Designing a minibinder for a Littorina saxatilis Apple domain-containing protein

The starting design is a helical minibinder of 79 residues, set against an Apple domain-containing protein from Littorina saxatilis.

Target sequence: MGLTTTVMLLLVVTIAHAWSSKQVCRRNAWLEKPCAAPEDCKVKMSECFKGRCLCTPGFYYSIRSNTCVTQCSPSDLSDSYLTYLDSFLHSSLAYYEQESELTADSLQNCSALCLSQQLCHSFGFLTGIGLHACLMFDVIAADVIPTRFSRVFSETFSHVGVQATSTFYQRKCA

Starting binder: NEEREEDKRGLERVRRIIKRKGSITPIEAQVVVIITYFIMIAEGLEDDEKVLAAHKKLLENPTLDTLDELIDEAIEALN

The binder's first helix lies along target residues S92 to L102, and its E3 and D7 form salt bridges with target R148. The second helix meets a largely nonpolar surface that includes target F88, L126, L131 and F157, while the third reaches target V160 and V162. All structures and binding outcomes here are computed by a model, not measured.

Each mutant is compared with the parent, the best design up to that point. Residues numbered 79 or below belong to the binder, and higher numbers to the target.

1. Problem: G10, in the first helix, only grazes target S92. What does G10->S do? Solution: Predicted affinity is about the same, and the parent stays. The serine rests against S92, but R13 loses its hydrogen bond to that residue's backbone, so the gain and loss may cancel.

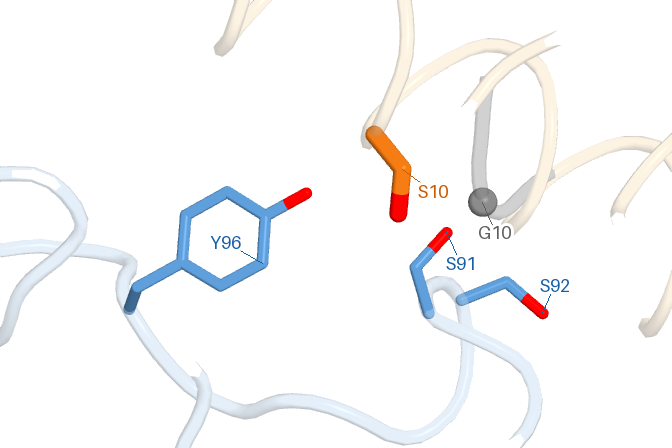
G10->S near target S91, S92 and Y96, with the old side chain in gray, the new one in orange and target residues in blue. Here and below, any dashes link polar atoms that lie close in one sampled model; the discussion ignores those that don't recur across predictions.

2. Problem: R13 hydrogen-bonds to the backbone of target S92. How does R13->K compare? Solution: The mutant ties with the parent in silico and is set aside. Lysine lies against target Y96 instead, while A42 gains target R148 and I39 leaves target H90. The arginine's hydrogen bond appears replaceable.

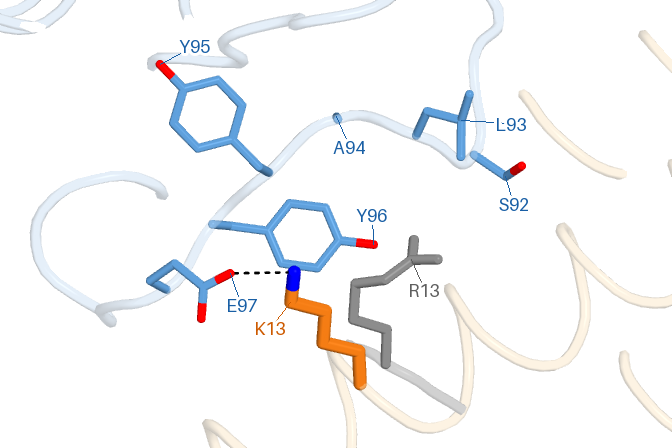
R13->K beside target residues S92 to E97.

3. Problem: I34, in the second helix, sits among target L126, L131, F157 and V162. What follows from I34->K? Solution: The mutant is far less likely to bind, by the model, and is dropped. No reliable bound arrangement emerges, so there are no new contacts to inspect. The likely cost is placing a charge among nonpolar side chains that cannot replace the water around it.

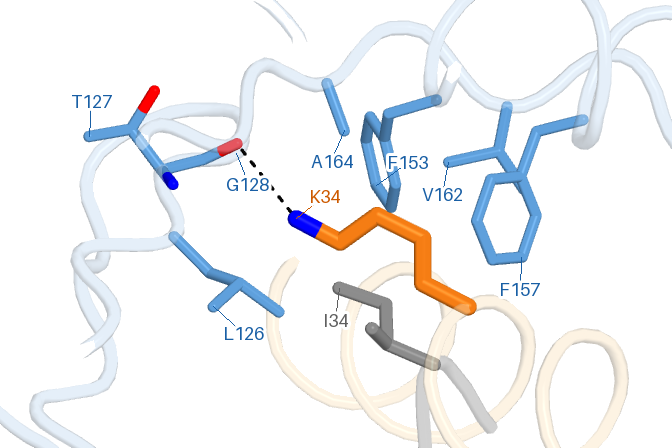
I34->K with target L126, F153, F157 and V162.

4. Problem: I35 leans on target L135. What happens with I35->F? Solution: Predicted affinity holds level, and the parent is kept. Phenylalanine contacts target S91 and Y96 instead, with a backbone hydrogen bond to S91. A larger hydrophobic group seems to fit here without adding anything overall.

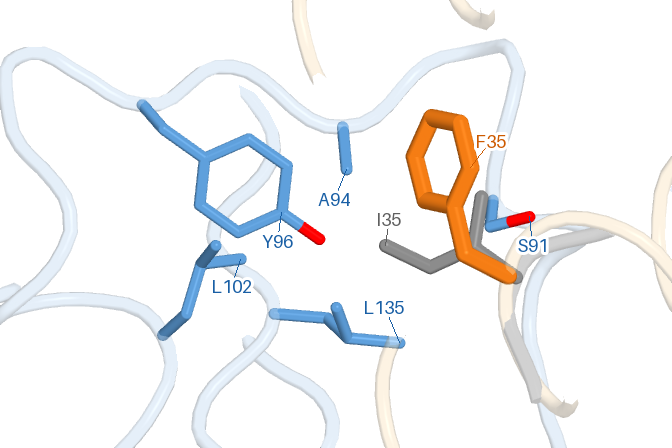
I35->F among target S91, Y96, L102 and L135.

5. Problem: R20 hydrogen-bonds to the backbone of target E97, and I41 brushes target T156. How does R20->K/I41->M fare? Solution: It performs much like the parent in silico and is not retained. K20 finds no lasting partner, while the longer M41 settles on T156. The changes may offset each other, or both may matter little.

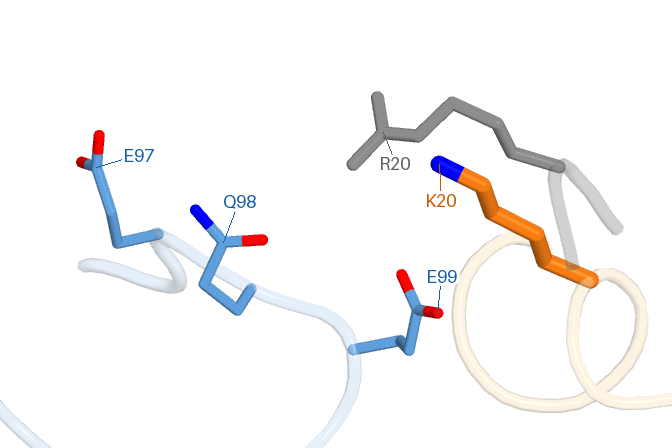
R20->K beside target E97, Q98 and E99.

6. Problem: E3 lies against target R148 and forms a salt bridge with it, while A53, in the third helix, has no stable target contact. What comes of E3->Y/A53->K? Solution: The mutant outperforms in silico and becomes the parent. Y3 stays against R148 without the salt bridge, and K53 remains off the interface. V33 gains target V162 and A42 gains R148, while I39 leaves target H90. An aromatic ring can pair well with arginine, which may help, but neither mutation is tested alone.

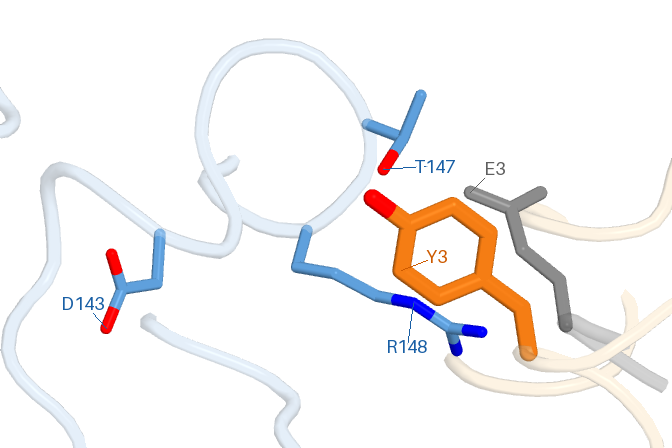
E3->Y near target D143, T147 and R148.

7. Problem: G10 has no regular partner in this parent, and F38 contacts target F88, H90, S150 and F157. What is the effect of G10->Y/F38->Y? Solution: Predicted affinity is lower, so neither mutation is kept. Y10 meets target S92, and Y38 touches target F88, F153 and F157 but no longer H90 or S150. I39 regains H90, and R13 loses a hydrogen bond to the target A94 backbone. Added bulk or a poorly placed hydroxyl could be responsible, at either site.

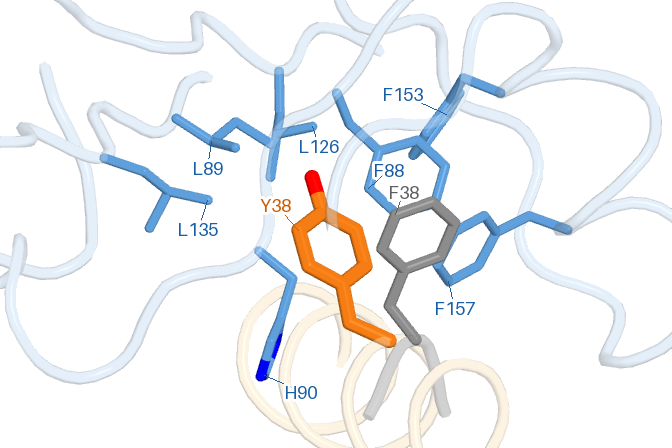
F38->Y with target F88, H90, F153 and F157.

8. Problem: The ring of F38 rests on target F88, H90, S150 and F157. What does F38->G bring? Solution: This mutant is more likely to bind, by the model, and takes over as parent. The glycine backbone hydrogen-bonds to H90, although V33 loses target V160 and L59 loses target V162. Removing the ring may relieve crowding and let the helix approach H90, which would also fit the result with tyrosine.

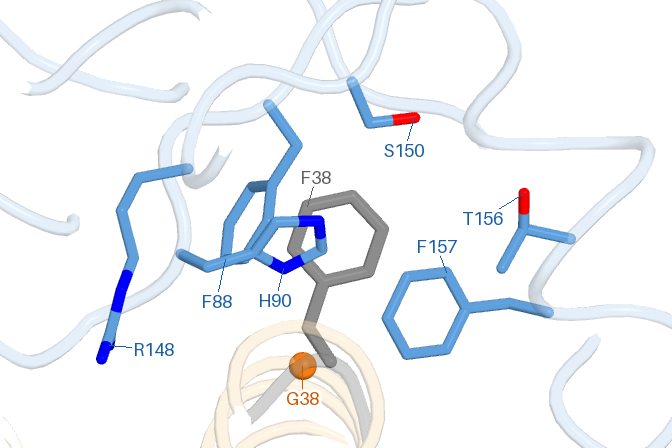
F38->G near target F88, H90, S150 and F157.

9. Problem: I35 still touches target L135. How does the model respond to I35->T? Solution: The mutant underperforms in silico and is discarded. Threonine keeps no consistent target contact. Since phenylalanine is tolerated here in an earlier parent, the position probably needs more nonpolar surface than small, polar threonine offers.

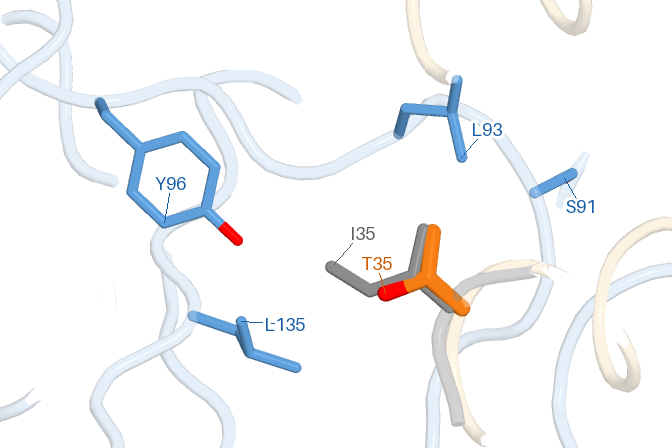
I35->T near target S91, L93, Y96 and L135.

10. Problem: E6 makes only glancing contact with target S92. What does the charge reversal E6->K do? Solution: Predicted affinity hardly moves, leaving the parent in place. Lysine lies against target L93, presumably through its hydrocarbon stem. The sign of the charge seems to matter little here.

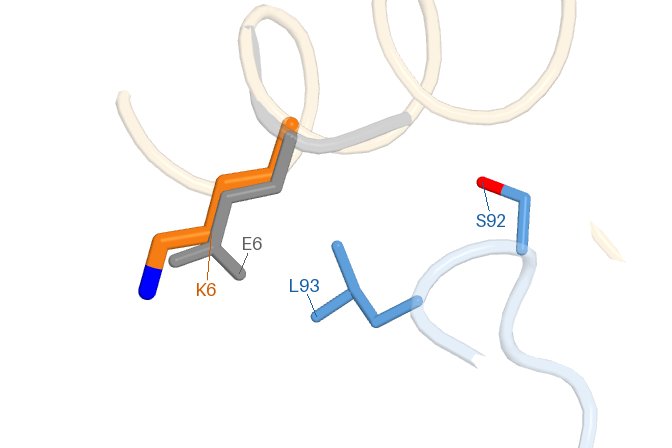
E6->K beside target S92 and L93.

11. Problem: R13 now rests on target Y96. How does R13->K do in this parent? Solution: The mutant is about as likely to bind, by the model, and is not adopted. K13 contacts target E97, and I41 picks up target T156. Either long, basic side chain appears to serve along this loop.

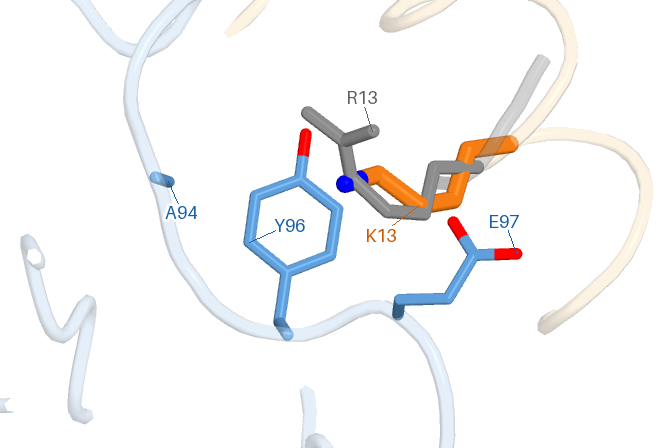
R13->K with target A94, Y96 and E97.

12. Problem: G10 makes no sustained contact with the target. What about G10->A? Solution: The two designs are level in silico, so glycine stays. Alanine reaches target S92, but R13 comes away from target Y96. As with serine, a small side chain here seems to trade one contact for another.

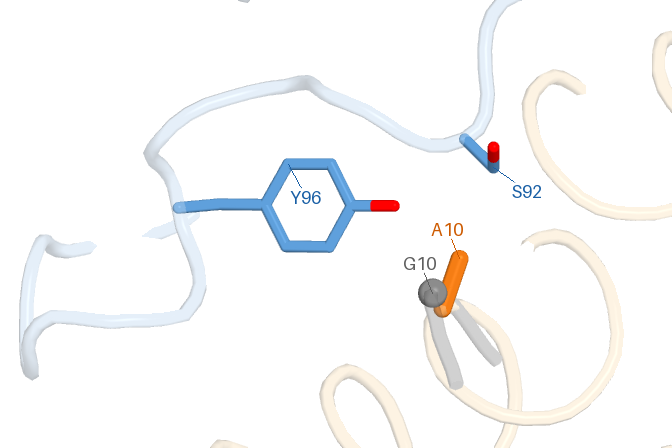
G10->A near target S92 and Y96.

13. Problem: I18 and V31 both touch target L102, and I35 touches target L135. What results from I18->H/V31->W/I35->P? Solution: Predicted affinity is lower, and the parent stands. H18 hydrogen-bonds to target Y96. W31 spreads over target L126, I129, L131 and A133 with a backbone hydrogen bond to target Y95, and P35 meets target L93 and Y95. Despite further new contacts nearby, I27 loses target G130 and L131, and G38 loses its bond to target H90. Proline may distort the helix, or tryptophan may displace it, but the effects cannot be separated.

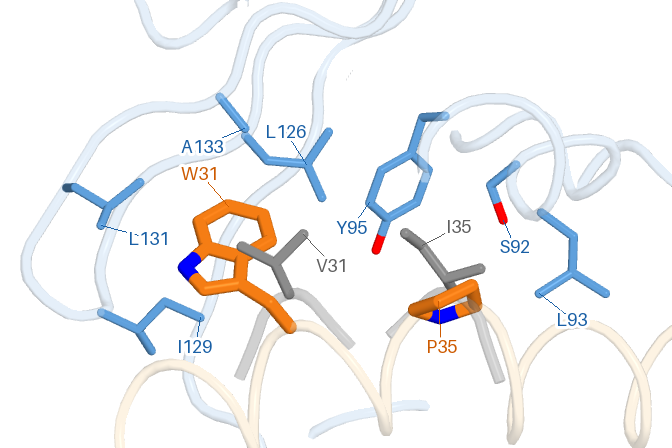
V31->W and I35->P with target L93, Y95, L126, I129, L131 and A133.

14. Problem: E6 grazes target S92, I27 lies on target G130 and L131, and E43 forms a salt bridge with target R148. How does E6->K/I27->E/E43->N compare? Solution: It outperforms in silico and is the new parent. K6 has no steady partner, and N43 only skims R148. E27 keeps G130 and L131, adds target T103 and hydrogen-bonds to the target H132 backbone. Y3, Q30 and Y37 gain target L93, L131 and T156, respectively. Glutamate may suit this loop by combining a nonpolar stem with a polar tip. E6->K alone is neutral, which points toward the other mutations without singling out either.

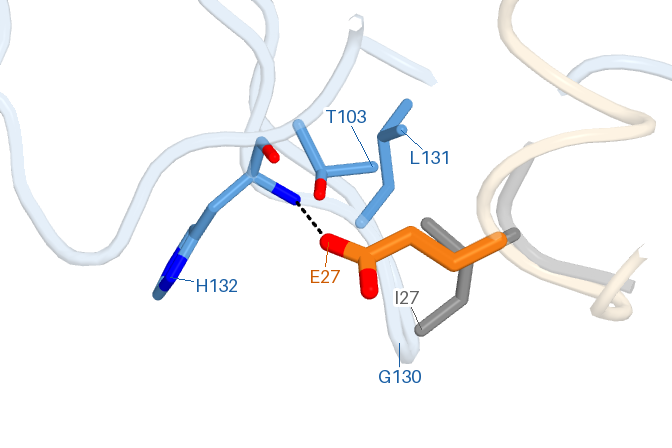
I27->E with target T103, G130, L131 and H132.

15. Problem: I17 sits against target S100 and L102. What changes with I17->R? Solution: Predicted affinity is essentially unchanged, and the mutation is left behind. Arginine makes only light contact with target Q98, S100, E101 and L102, and Y37 loses target T156. This largely polar loop may accommodate a charge more easily than the surface around I34.

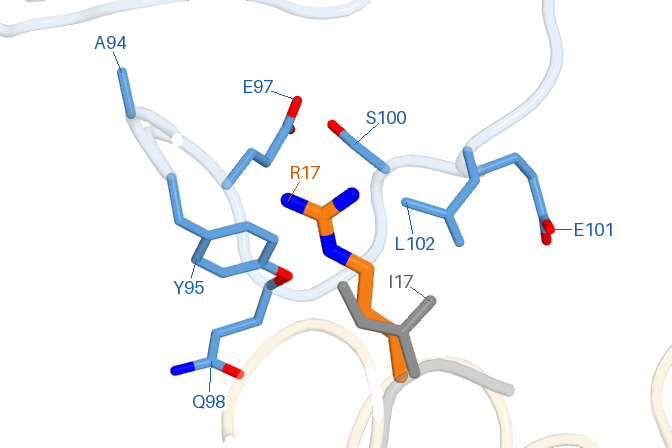
I17->R beside target Q98, S100, E101 and L102.

16. Problem: R13 rests on target Y96 and hydrogen-bonds to its backbone, I34 contacts target F88, L126, F153, F157 and V162, and I35 touches target L135. What does R13->D/I34->Y/I35->T do? Solution: By the model, the mutant is less likely to bind, and it is not kept. D13 scarcely reaches Y96, Y34 exchanges V162 for L135, and T35 contacts target S91, with a backbone hydrogen bond. E27 loses target T103 and H132. I35->T already underperforms alone in an earlier parent, so it plausibly contributes, and the shares of the other mutations are unknown.

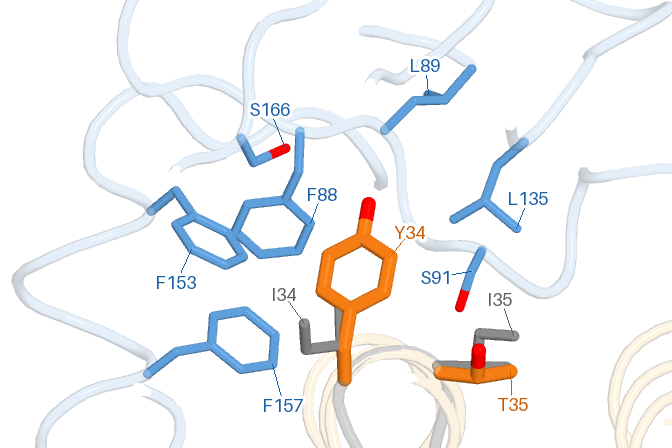
I34->Y and I35->T with target F88, S91, L135, F153 and F157.

17. Problem: V31 contacts target L102 and A133. What is the result of V31->L? Solution: Predicted affinity is higher, and the mutation is carried forward. Leucine has the same partners, and Q30 gains target I129, while I18 leaves L102 and E27 loses target T103 and H132. The contacts alone do not explain the gain, though leucine may fill the space better and favors a helix more than valine does.

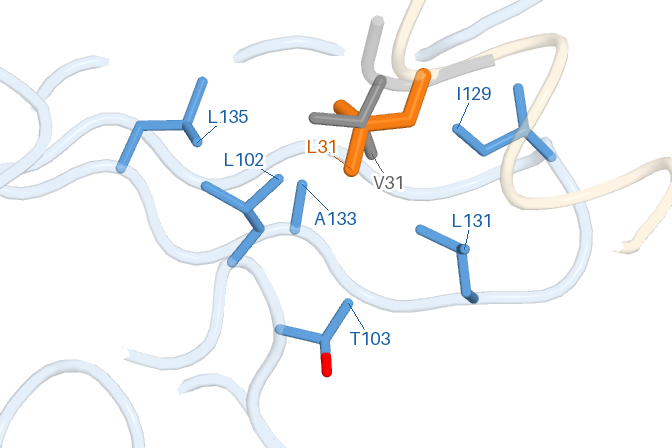
V31->L among target L102, I129, L131 and A133.

This mutant is the best design overall, carrying E3->Y/E6->K/I27->E/V31->L/F38->G/E43->N/A53->K. It far outperforms the starting design in silico, and its interface is predicted with confidence.

Final binder: NEYREKDKRGLERVRRIIKRKGSITPEEAQLVVIITYGIMIANGLEDDEKVLKAHKKLLENPTLDTLDELIDEAIEALN

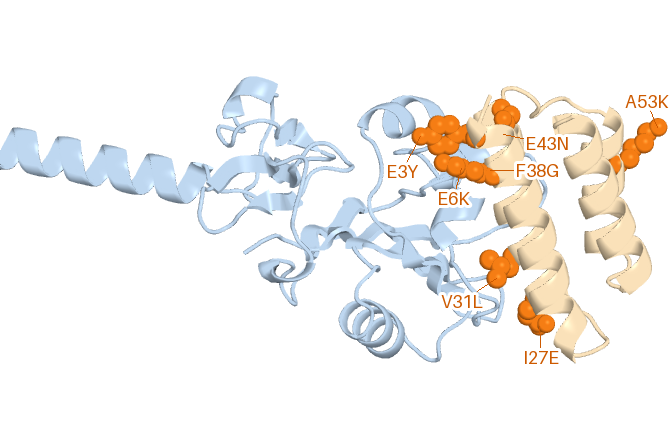
The final complex, with the target in pale blue, the binder in pale orange and side chains that differ from the start as orange spheres.

What does this target want from a binder? The predictions favor a nonpolar core on the second helix. I34 is central, lying against target F88, L126, I129, F153, F157 and V162, with V33 and Y37 alongside. Leucine is preferred to valine at 31, facing target L102 and A133, and glycine to phenylalanine at 38. Position 35 does best with a sizeable hydrophobic side chain, although I35 shows no steady contact in the final model.

Around that core, the modelled interface is more polar. D7 pairs with target R148, R20 with target E101, and R13 and Q30 hydrogen-bond to the target backbone at Y96 and I129. Tyrosine at 3, finally resting on target V144, and glutamate at 27 belong to favored combinations, but neither is tested alone. Positions 6, 13 and 17 tolerate the basic residues tried, and position 10 accepts small ones.

The predictions argue most strongly against lysine at 34, and also against threonine at 35. Tyrosines at 10 and 38, and tryptophan at 31 with proline at 35, are suspect only as parts of combinations. Extra contacts alone are no guide to higher predicted affinity.